Q: What surface of the target does this binder cover?

A: The target is an SCP domain-containing protein from Rhodocytophaga, possibly just one domain of it. The binder, a nanobody, covers a hydrophobic stretch near the start of the chain and a neighbouring patch of helices, loops and a short strand. All structures and outcomes here are computed, with no experimental check.

Q: Here are the sequences, numbered sequentially, without an antibody numbering scheme.

Target: MKAVAIFFIAVLFASFNLRNTDNFSDSLYNQYTYETFANLPAANQEIDLNNIDYELLNASIFYASNKQRALHKKKTFTFYPLLRDAAVTQSTQMVKYDFFDHQNPANAKLKTLKDRLESAGSAGKYTAAGENISEYFLMDYQAREPFRIERVNNRQVYLHSKTGKPIKPHTYRSFGEAIVADWMTSPGHRANILDDKFTHLGCGSLLSTKPNQFPKVKATQVFGRLKEAR

Starting binder: QVQLVESGGGLVQPGGSLRLSCAASGFDFFFYNMYWVRQAPGKGPEWLSHMQYGGSTTKYTDSVKGRFTISRDNAKNTLYLQMNSLKPDDTAVYYCVARKVYSNEKPYWGQGTQVTVSS

The predicted pose of the binder on its target:
Amino acid sequence: MKAVAIFFIAVLFASFNLRNTDNFSDSLYNQYTYETFANLPAANQEIDLNNIDYELLNASIFYASNKQRALHKKKTFTFYPLLRDAAVTQSTQMVKYDFFDHQNPANAKLKTLKDRLESAGSAGKYTAAGENISEYFLMDYQAREPFRIERVNNRQVYLHSKTGKPIKPHTYRSFGEAIVADWMTSPGHRANILDDKFTHLGCGSLLSTKPNQFPKVKATQVFGRLKEAR
Amino acid sequence: QVQLVESGGGLVQPGGSLRLSCAASGFDFFFYNMYWVRQAPGKGPEWLSHMQYGGSTTKYTDSVKGRFTISRDNAKNTLYLQMNSLKPDDTAVYYCVARKVYSNEKPYWGQGTQVTVSS
Repeated sequence: MKAVAIFFIAVLFASFNLRNTDNFSDSLYNQYTYETFANLPAANQEIDLNNIDYELLNASIFYASNKQRALHKKKTFTFYPLLRDAAVTQSTQMVKYDFFDHQNPANAKLKTLKDRLESAGSAGKYTAAGENISEYFLMDYQAREPFRIERVNNRQVYLHSKTGKPIKPHTYRSFGEAIVADWMTSPGHRANILDDKFTHLGCGSLLSTKPNQFPKVKATQVFGRLKEAR
Repeated sequence: QVQLVESGGGLVQPGGSLRLSCAASGFDFFFYNMYWVRQAPGKGPEWLSHMQYGGSTTKYTDSVKGRFTISRDNAKNTLYLQMNSLKPDDTAVYYCVARKVYSNEKPYWGQGTQVTVSS
């Protein structure tokens, strides 16, 4: 009796796929180009700081990266979940343990990009890998202008101190475009985004908040050249 | 060893409230997507709500929006589901589920806690 009940429950749960409830599932990455992603209503929503959709935010960085590839006449990246898993691991580690570096000082098993790729289960599946990281403003804001914080209707509002006008958050689309454009201004980051050896990409992000600081996202791109499957 | 243990279920009258708890051990659920799923008698499992990794994002199925609230306590490694305005249709076994962020590993499921809403 107990053995039959355990088997039935295990079979039922094995057929239930939680990934179908995700807002931007892994299978959706193959259904869009940058252009069609940029037209999604969800991608054009302003980011709610109190309810960030990281699945959509990670996708926005991925598609903005492919926009840059296309603009520079490079083959666009194919999404690979294990690269995304390594990227999300790095972004979450950087936020939780408050560091900003390619090497993790807090966890030796996750120290290097190679370690993170192995932890994600990609050992033996790639011949080259690269990584970009950034801290970037979630709000559509010029870094040289002063700001102040007010509470309005139980929400924090960021204002330009000079004009008193609200500083608005990015949309998911505009955040992805802005952070990738910023990476493109840095020769090392640009080189990774445009490198012909990389065929696959995964992206990760997490909001980093600190007292009296403007909110920044710690974001990661992980690039790979995957071995061909046969 | 990963464990998820649900508690807080029971018998409640329509319009009542319950708070479910899910105690997690063997992992830091900060790095996991966490879900509430229920299974009513004679039905398949139904996703209700989840938090994405980092604990800052919440989503709800339409039938529970405005009535149910997912939350977490990082210090206790515990996930919560506050259920208000309960209806007989909410009668089910409620499961806490953990899925490692974007991994091929199978999700971890708790054993469930029974919620019964009847007069």

Would phenylalanine in place of Tyr35 and glutamate in place of Tyr53 be predicted to give a better binder?

A: No, a far worse one. Originally, Tyr35 in CDR1 rests on the target's Leu18. Tyr53 in CDR2 lies against the target's Tyr54, Val88, Thr92 and Leu206, hydrogen-bonding to Asn58 and the Ser205 backbone. A charge probably suits that largely nonpolar patch poorly, but the variant has no reliable pose to inspect.

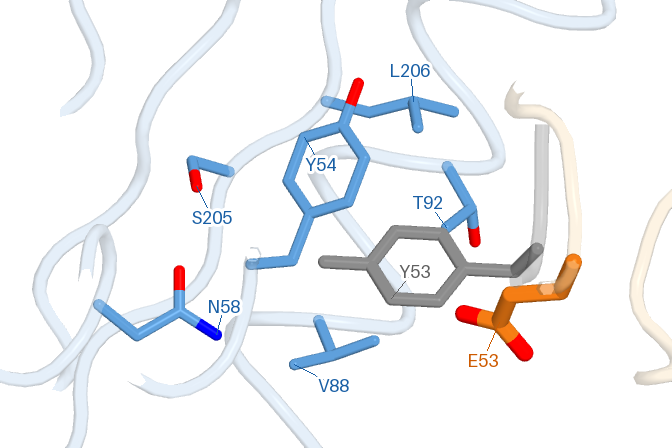
Glutamate in place of Tyr53 near the target's Tyr54, Asn58 and Leu206, with the old side chain gray, the new one orange and target residues blue. Dashes in these pictures mark polar contacts in a single prediction; a bond that most other predictions lack is treated as absent in the text.

Q: Is predicted binding preserved, improved or reduced with phenylalanine in place of Tyr53 and methionine in place of Thr58?

A: Greatly reduced, and the pose is uncertain. Phenylalanine keeps the ring but lacks the hydrogen-bonding hydroxyl. Thr58 in CDR2 bonds to the target's Asn51 through its backbone, which methionine could also do, so the hydroxyl is a plausible but unproven cause.

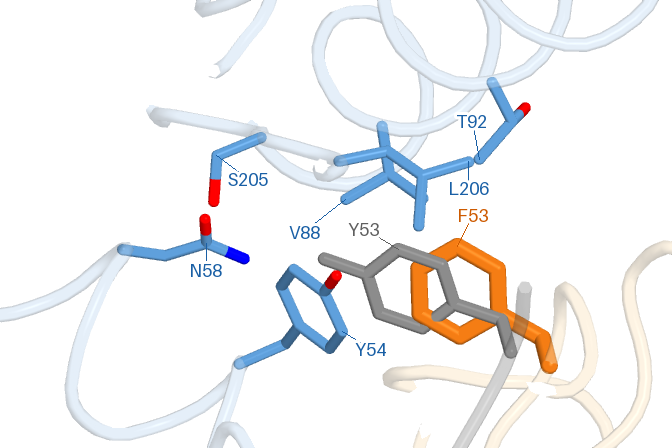
Phenylalanine in place of Tyr53, with the target's Tyr54, Asn58 and Ser205.

Q: Compared with the running best, does predicted binding improve with tyrosine in place of Phe30, tryptophan in place of Gln52 and alanine in place of Thr57?

A: No, it declines. Phe30 in CDR1 touches the target's Thr92, Lys96 and Leu206. In CDR2, Gln52 and Thr57 bond to the backbones of the target's Tyr54 and Ile52, respectively. The edits could disturb any of these, and no dependable pose shows which.

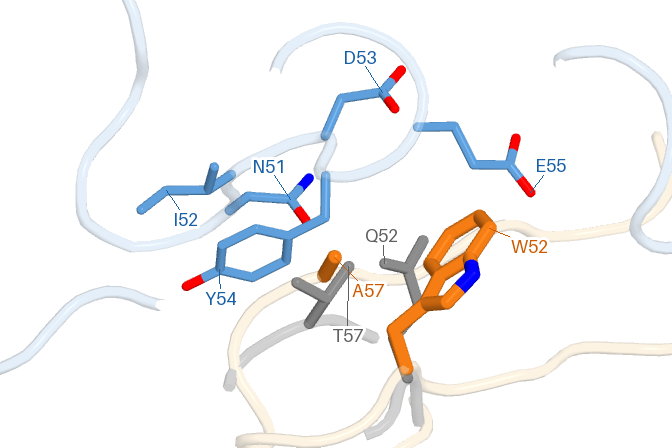
Tryptophan in place of Gln52 and alanine in place of Thr57, along the target's Asn51 to Glu55.

Q: Is the binder expected to bind better with alanine in place of Tyr53 and phenylalanine in place of Tyr102?

A: No, much worse, with no trustworthy pose. Alanine removes both ring and hydroxyl from position 53, probably leaving a gap. Tyr102 in CDR3 originally leans on the target's Asp85, and its share of the loss is unknown.

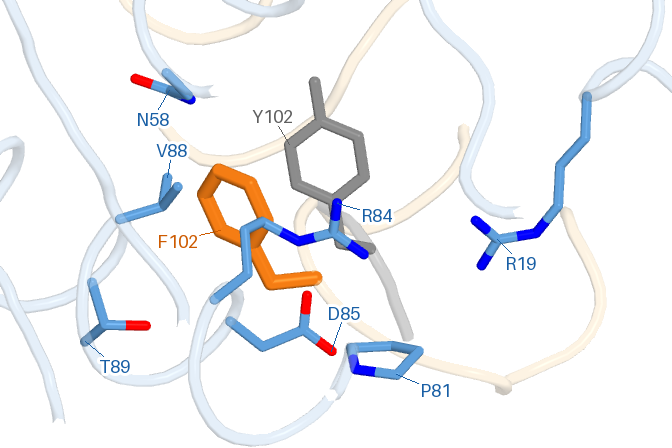
Phenylalanine in place of Tyr102, laid onto the earlier design's pose near the target's Arg84, Asp85 and Val88.

Q: With tryptophan in place of Tyr53, isoleucine in place of Val101 and arginine in place of Ser103, would the modelled complex be more or less stable?

A: Far less stable. In CDR3, Val101 originally touches the target's Val88, while Ser103 grazes Arg19 and Asp85. All three side chains grow, so crowding is possible, though the pose is too uncertain to confirm it.

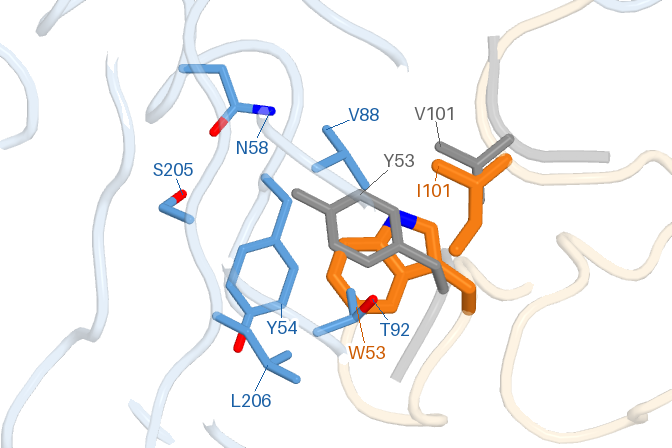
Tryptophan in place of Tyr53 and isoleucine in place of Val101, with the target's Tyr54, Val88 and Leu206.

Q: Do isoleucine in place of Thr57 and threonine in place of Ser103 represent a predicted improvement?

A: No, a regression. Ile57 still touches the target's Asn51 but loses both packing and hydrogen bonding with Ile52, suggesting that a polar side chain fits better here. Thr103 gains a backbone bond to the target's Arg19. The starting design remains the running best.

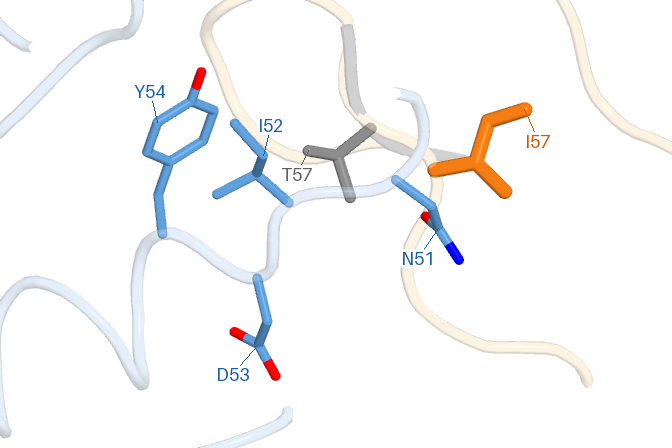
Isoleucine in place of Thr57, beside the target's Asn51 and Ile52.

Q: Would isoleucine in place of Phe29, asparagine in place of Ser56 and proline in place of Val101 be predicted to give a better binder?

A: Yes, a far better one, and all three carry forward. Position 29 in CDR1 has no steady contact either way. Asn56 in CDR2 gives up serine's hydrogen bond to the target's Tyr54 and only brushes that region. Pro101 leaves the target's Val88, and the binder's Gln52 and Tyr53 lose bonds to the target backbone. These contacts do not explain the gain; loop shape might.

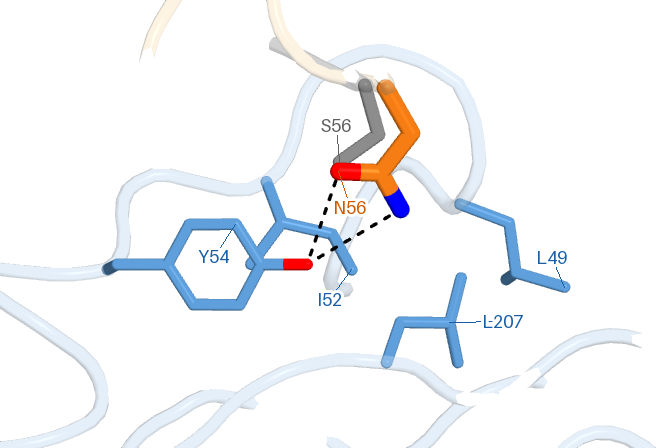
Asparagine in place of Ser56, among the target's Leu49, Ile52, Tyr54 and Leu207.

Q: Is predicted binding preserved, improved or reduced with asparagine in place of Tyr53 and phenylalanine in place of Tyr102?

A: Sharply reduced. Asn53 scarcely reaches the target's Val88, Thr92 and Leu206, which tyrosine covers. Phe102 keeps the running best's contacts with the target's Glu55, Arg84 and Val88, so the missing ring at 53 is the likelier cause.

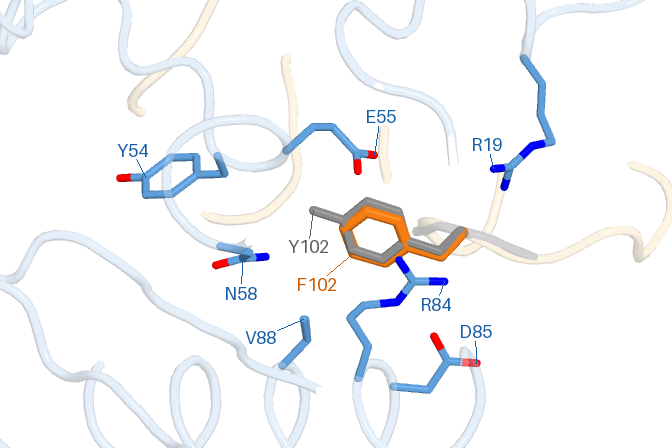
Phenylalanine in place of Tyr102, near the target's Glu55, Arg84 and Val88.

Q: Against the running best, does predicted binding improve with lysine in place of Phe31, methionine in place of Gly54 and valine in place of Thr57?

A: No, it declines steeply, leaving no credible pose. Phe31 in CDR1 lies on the target's Thr92, Gln93 and Lys96, where another lysine could be repelled. Methionine adds bulk to CDR2 near the target's Leu206, and valine lacks threonine's hydroxyl beside the target's Ile52. Any of these could contribute.

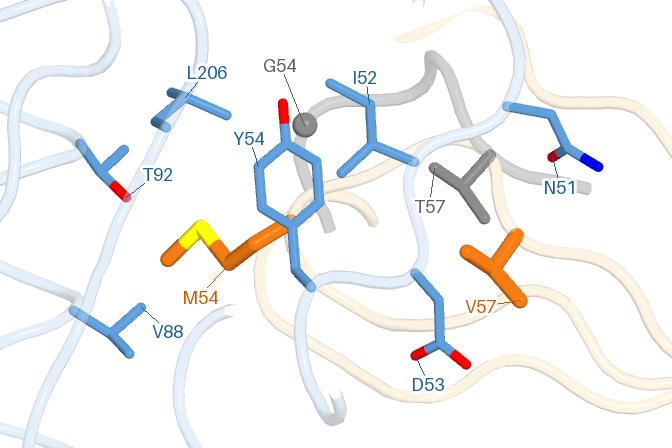
Valine in place of Thr57 and methionine in place of Gly54, with the target's Ile52, Tyr54 and Leu206.

Q: Is the binder expected to bind better with serine in place of Thr57 and tyrosine in place of Pro101?

A: Yes, better, and both join the running best. Ser57 keeps the bond to the target's Ile52 backbone and shifts its packing to Tyr54. Unlike proline, Tyr101 reaches the target's Asp85, Val88 and Thr89, hydrogen-bonding to the last. The binder's Gln52 and Tyr53 also recover their hydrogen bonds. Neither edit can take sole credit.

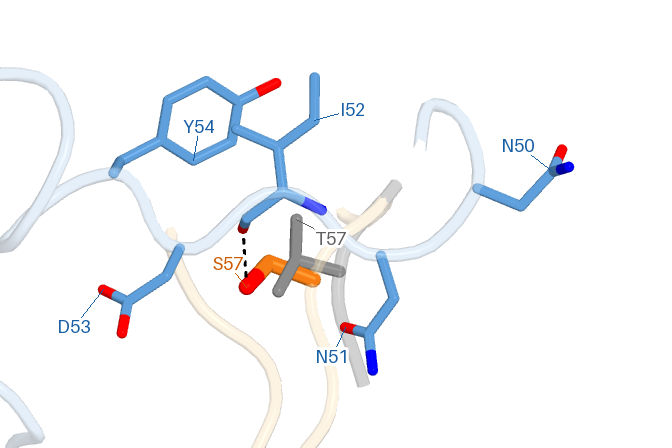
Serine in place of Thr57, with the target's Ile52 and Tyr54.

Q: With leucine in place of Tyr53 and phenylalanine in place of Tyr101, would the modelled complex be more or less stable?

A: Much less stable. Leu53 keeps only the contact with the target's Thr92 and loses both hydrogen bonds, so hydrophobicity alone seems insufficient. Phe101 leaves the target's Asp85, Val88 and Thr89 for Glu55.

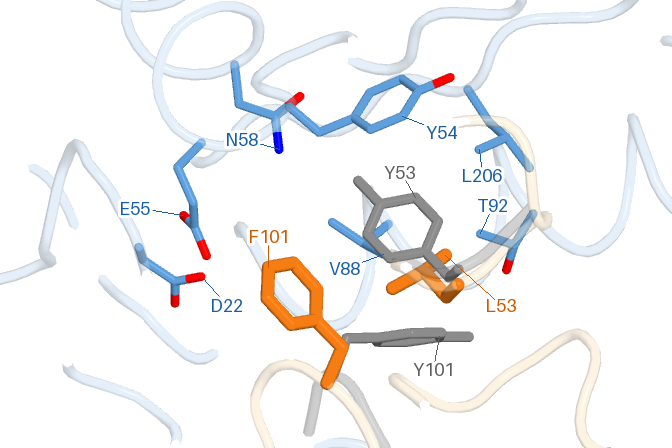
Leucine in place of Tyr53 and phenylalanine in place of Tyr101, with the target's Glu55, Val88 and Thr92.

Q: Do asparagine in place of Ser57 and proline in place of Ser103 represent a predicted improvement?

A: No, a regression. Asn57 trades the bond to the target's Ile52 for bonds to Asn23 and Asn51, while the binder's Asn56 lets go of the target's Tyr54. Pro103 loses serine's backbone bond to the target's Asp85, perhaps because proline has no amide hydrogen to donate.

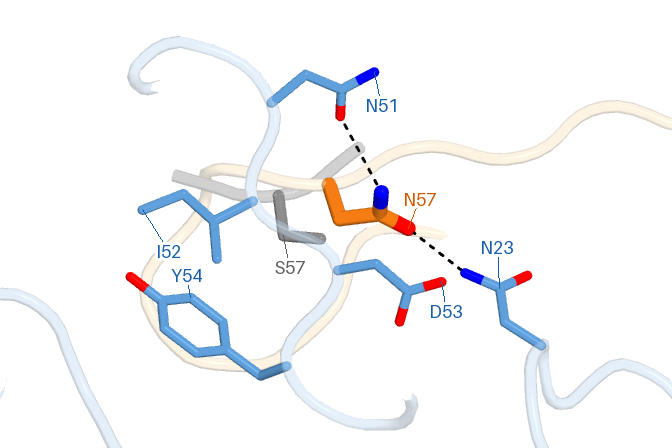
Asparagine in place of Ser57, with the target's Asn23, Asn51 and Ile52.

Q: Would asparagine in place of Ser57 and alanine in place of Thr58 be predicted to give a better binder?

A: No, an equivalent one, so the running best stands. Asn57 now just rests on the target's Asn51, without serine's bond to Ile52, and Ala58 preserves the backbone bond to Asn51. Asparagine thus appears tolerable, which points to Pro103 in the previous loss, unless alanine compensates here.

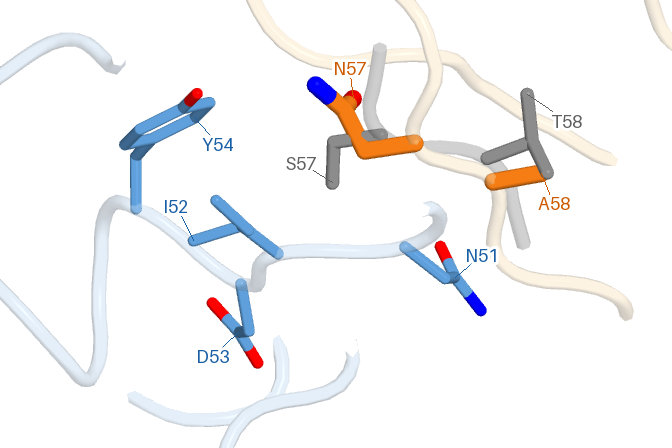
Asparagine in place of Ser57 and alanine in place of Thr58, beside the target's Asn51 to Tyr54.

Q: Is predicted binding preserved, improved or reduced with tryptophan in place of Tyr53 and threonine in place of Lys59?

A: Greatly reduced. Trp53 touches only the target's Tyr54 and loses tyrosine's hydrogen bonds, so a larger ring seems no substitute. In CDR2, Lys59 bonds to the target's Asn23 and Thr21 backbone; the shorter threonine makes no lasting contact.

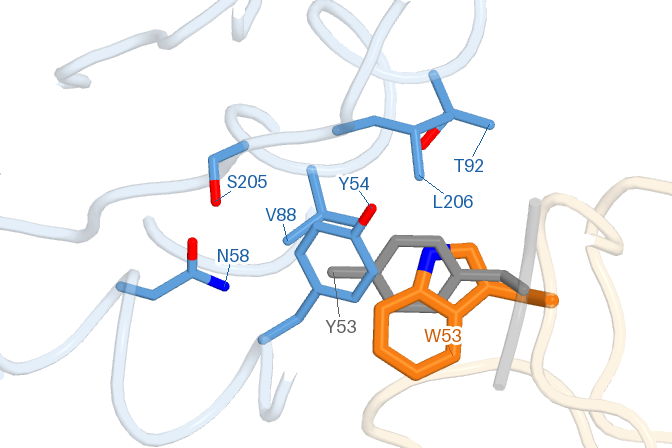
Tryptophan in place of Tyr53, with the target's Tyr54, Asn58 and Leu206.

Q: Compared with the running best, does predicted binding improve with glycine in place of Lys100 and proline in place of Tyr101?

A: Yes, it improves, and both carry forward. Position 100 in CDR3 has no steady contact before or after. Pro101 gives up tyrosine's packing and hydrogen bond, merely skimming the target's Asp85 and Thr89. Contacts do not account for this; glycine and proline may favor a suitable turn.

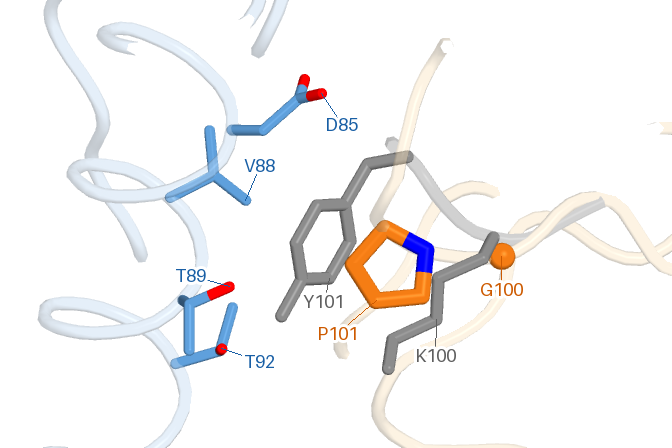
Glycine in place of Lys100 and proline in place of Tyr101, near the target's Asp85, Val88 and Thr89.

Q: Is the binder expected to bind better with tryptophan in place of Phe31 and arginine in place of Tyr102?

A: No, far worse. Trp31 touches the same target residues as phenylalanine: Thr92, Gln93, Lys96 and Tyr97. Arg102 swaps tyrosine's packing on the target's Ser119 and Ala120 for a bond to the Ser119 backbone. The lost ring may matter, though a poorer tryptophan fit is also possible.

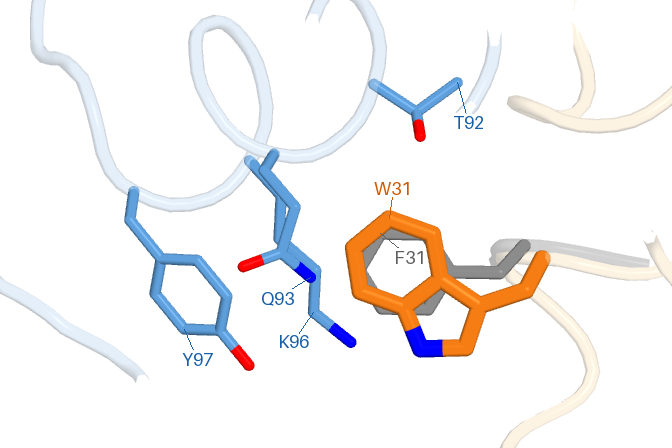
Tryptophan in place of Phe31, against the target's Thr92, Gln93, Lys96 and Tyr97.

Q: Which design is best overall?

A: The one carrying Ile29, Asn56, Ser57, Gly100 and Pro101. It is predicted to bind far better than the start, with a confidently modelled interface.

Its sequence: QVQLVESGGGLVQPGGSLRLSCAASGFDIFFYNMYWVRQAPGKGPEWLSHMQYGGNSTKYTDSVKGRFTISRDNAKNTLYLQMNSLKPDDTAVYYCVARGPYSNEKPYWGQGTQVTVSS

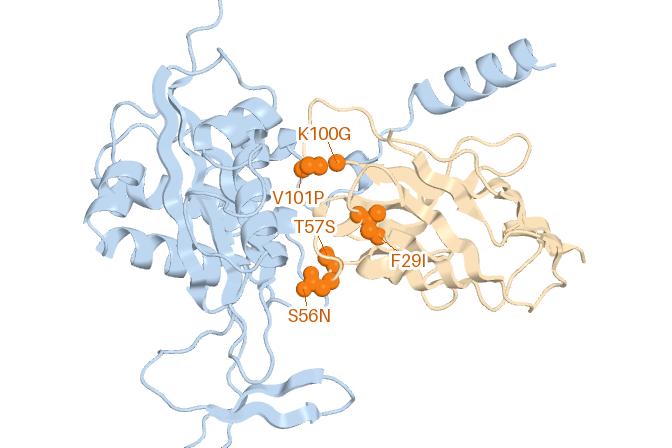
The whole final complex, with the target pale blue, the binder pale orange and side chains that differ from the start as orange spheres.

Q: What does this target want from a binder?

A: The predictions favor tyrosine at binder position 53, covering the target's Tyr54, Val88, Thr92 and Leu206 and bonding to Asn58. Every variant replacing it fares far worse, though always alongside other edits. They also favor keeping Phe30 and Phe31 against the target's Thr92 and Lys96, and Tyr102 against its Ser119 and Ala120.

Along the target's Asn51 to Glu55, polar side chains are favored, with Gln52, Asn56 and Ser57 supplying the binder's hydrogen bonds. The binder's Lys59 bonds to the target's Thr21 and Asn23, and its Ser103 to Asp85. Glycine and proline at 100 and 101 do well with little contact.

Other features are never edited, so their importance is untested. The binder's Asp28 and Arg99 form salt bridges with the target's Lys96 and Asp22, and its framework residues Val37, Pro45, Tyr95 and Trp109 cover the target's Phe13 and Phe16.

The predictions argue above all against replacing Tyr53, and more tentatively against nonpolar side chains at 57, lysine or tryptophan at 31, shortening Lys59, arginine at 102 and proline at 103.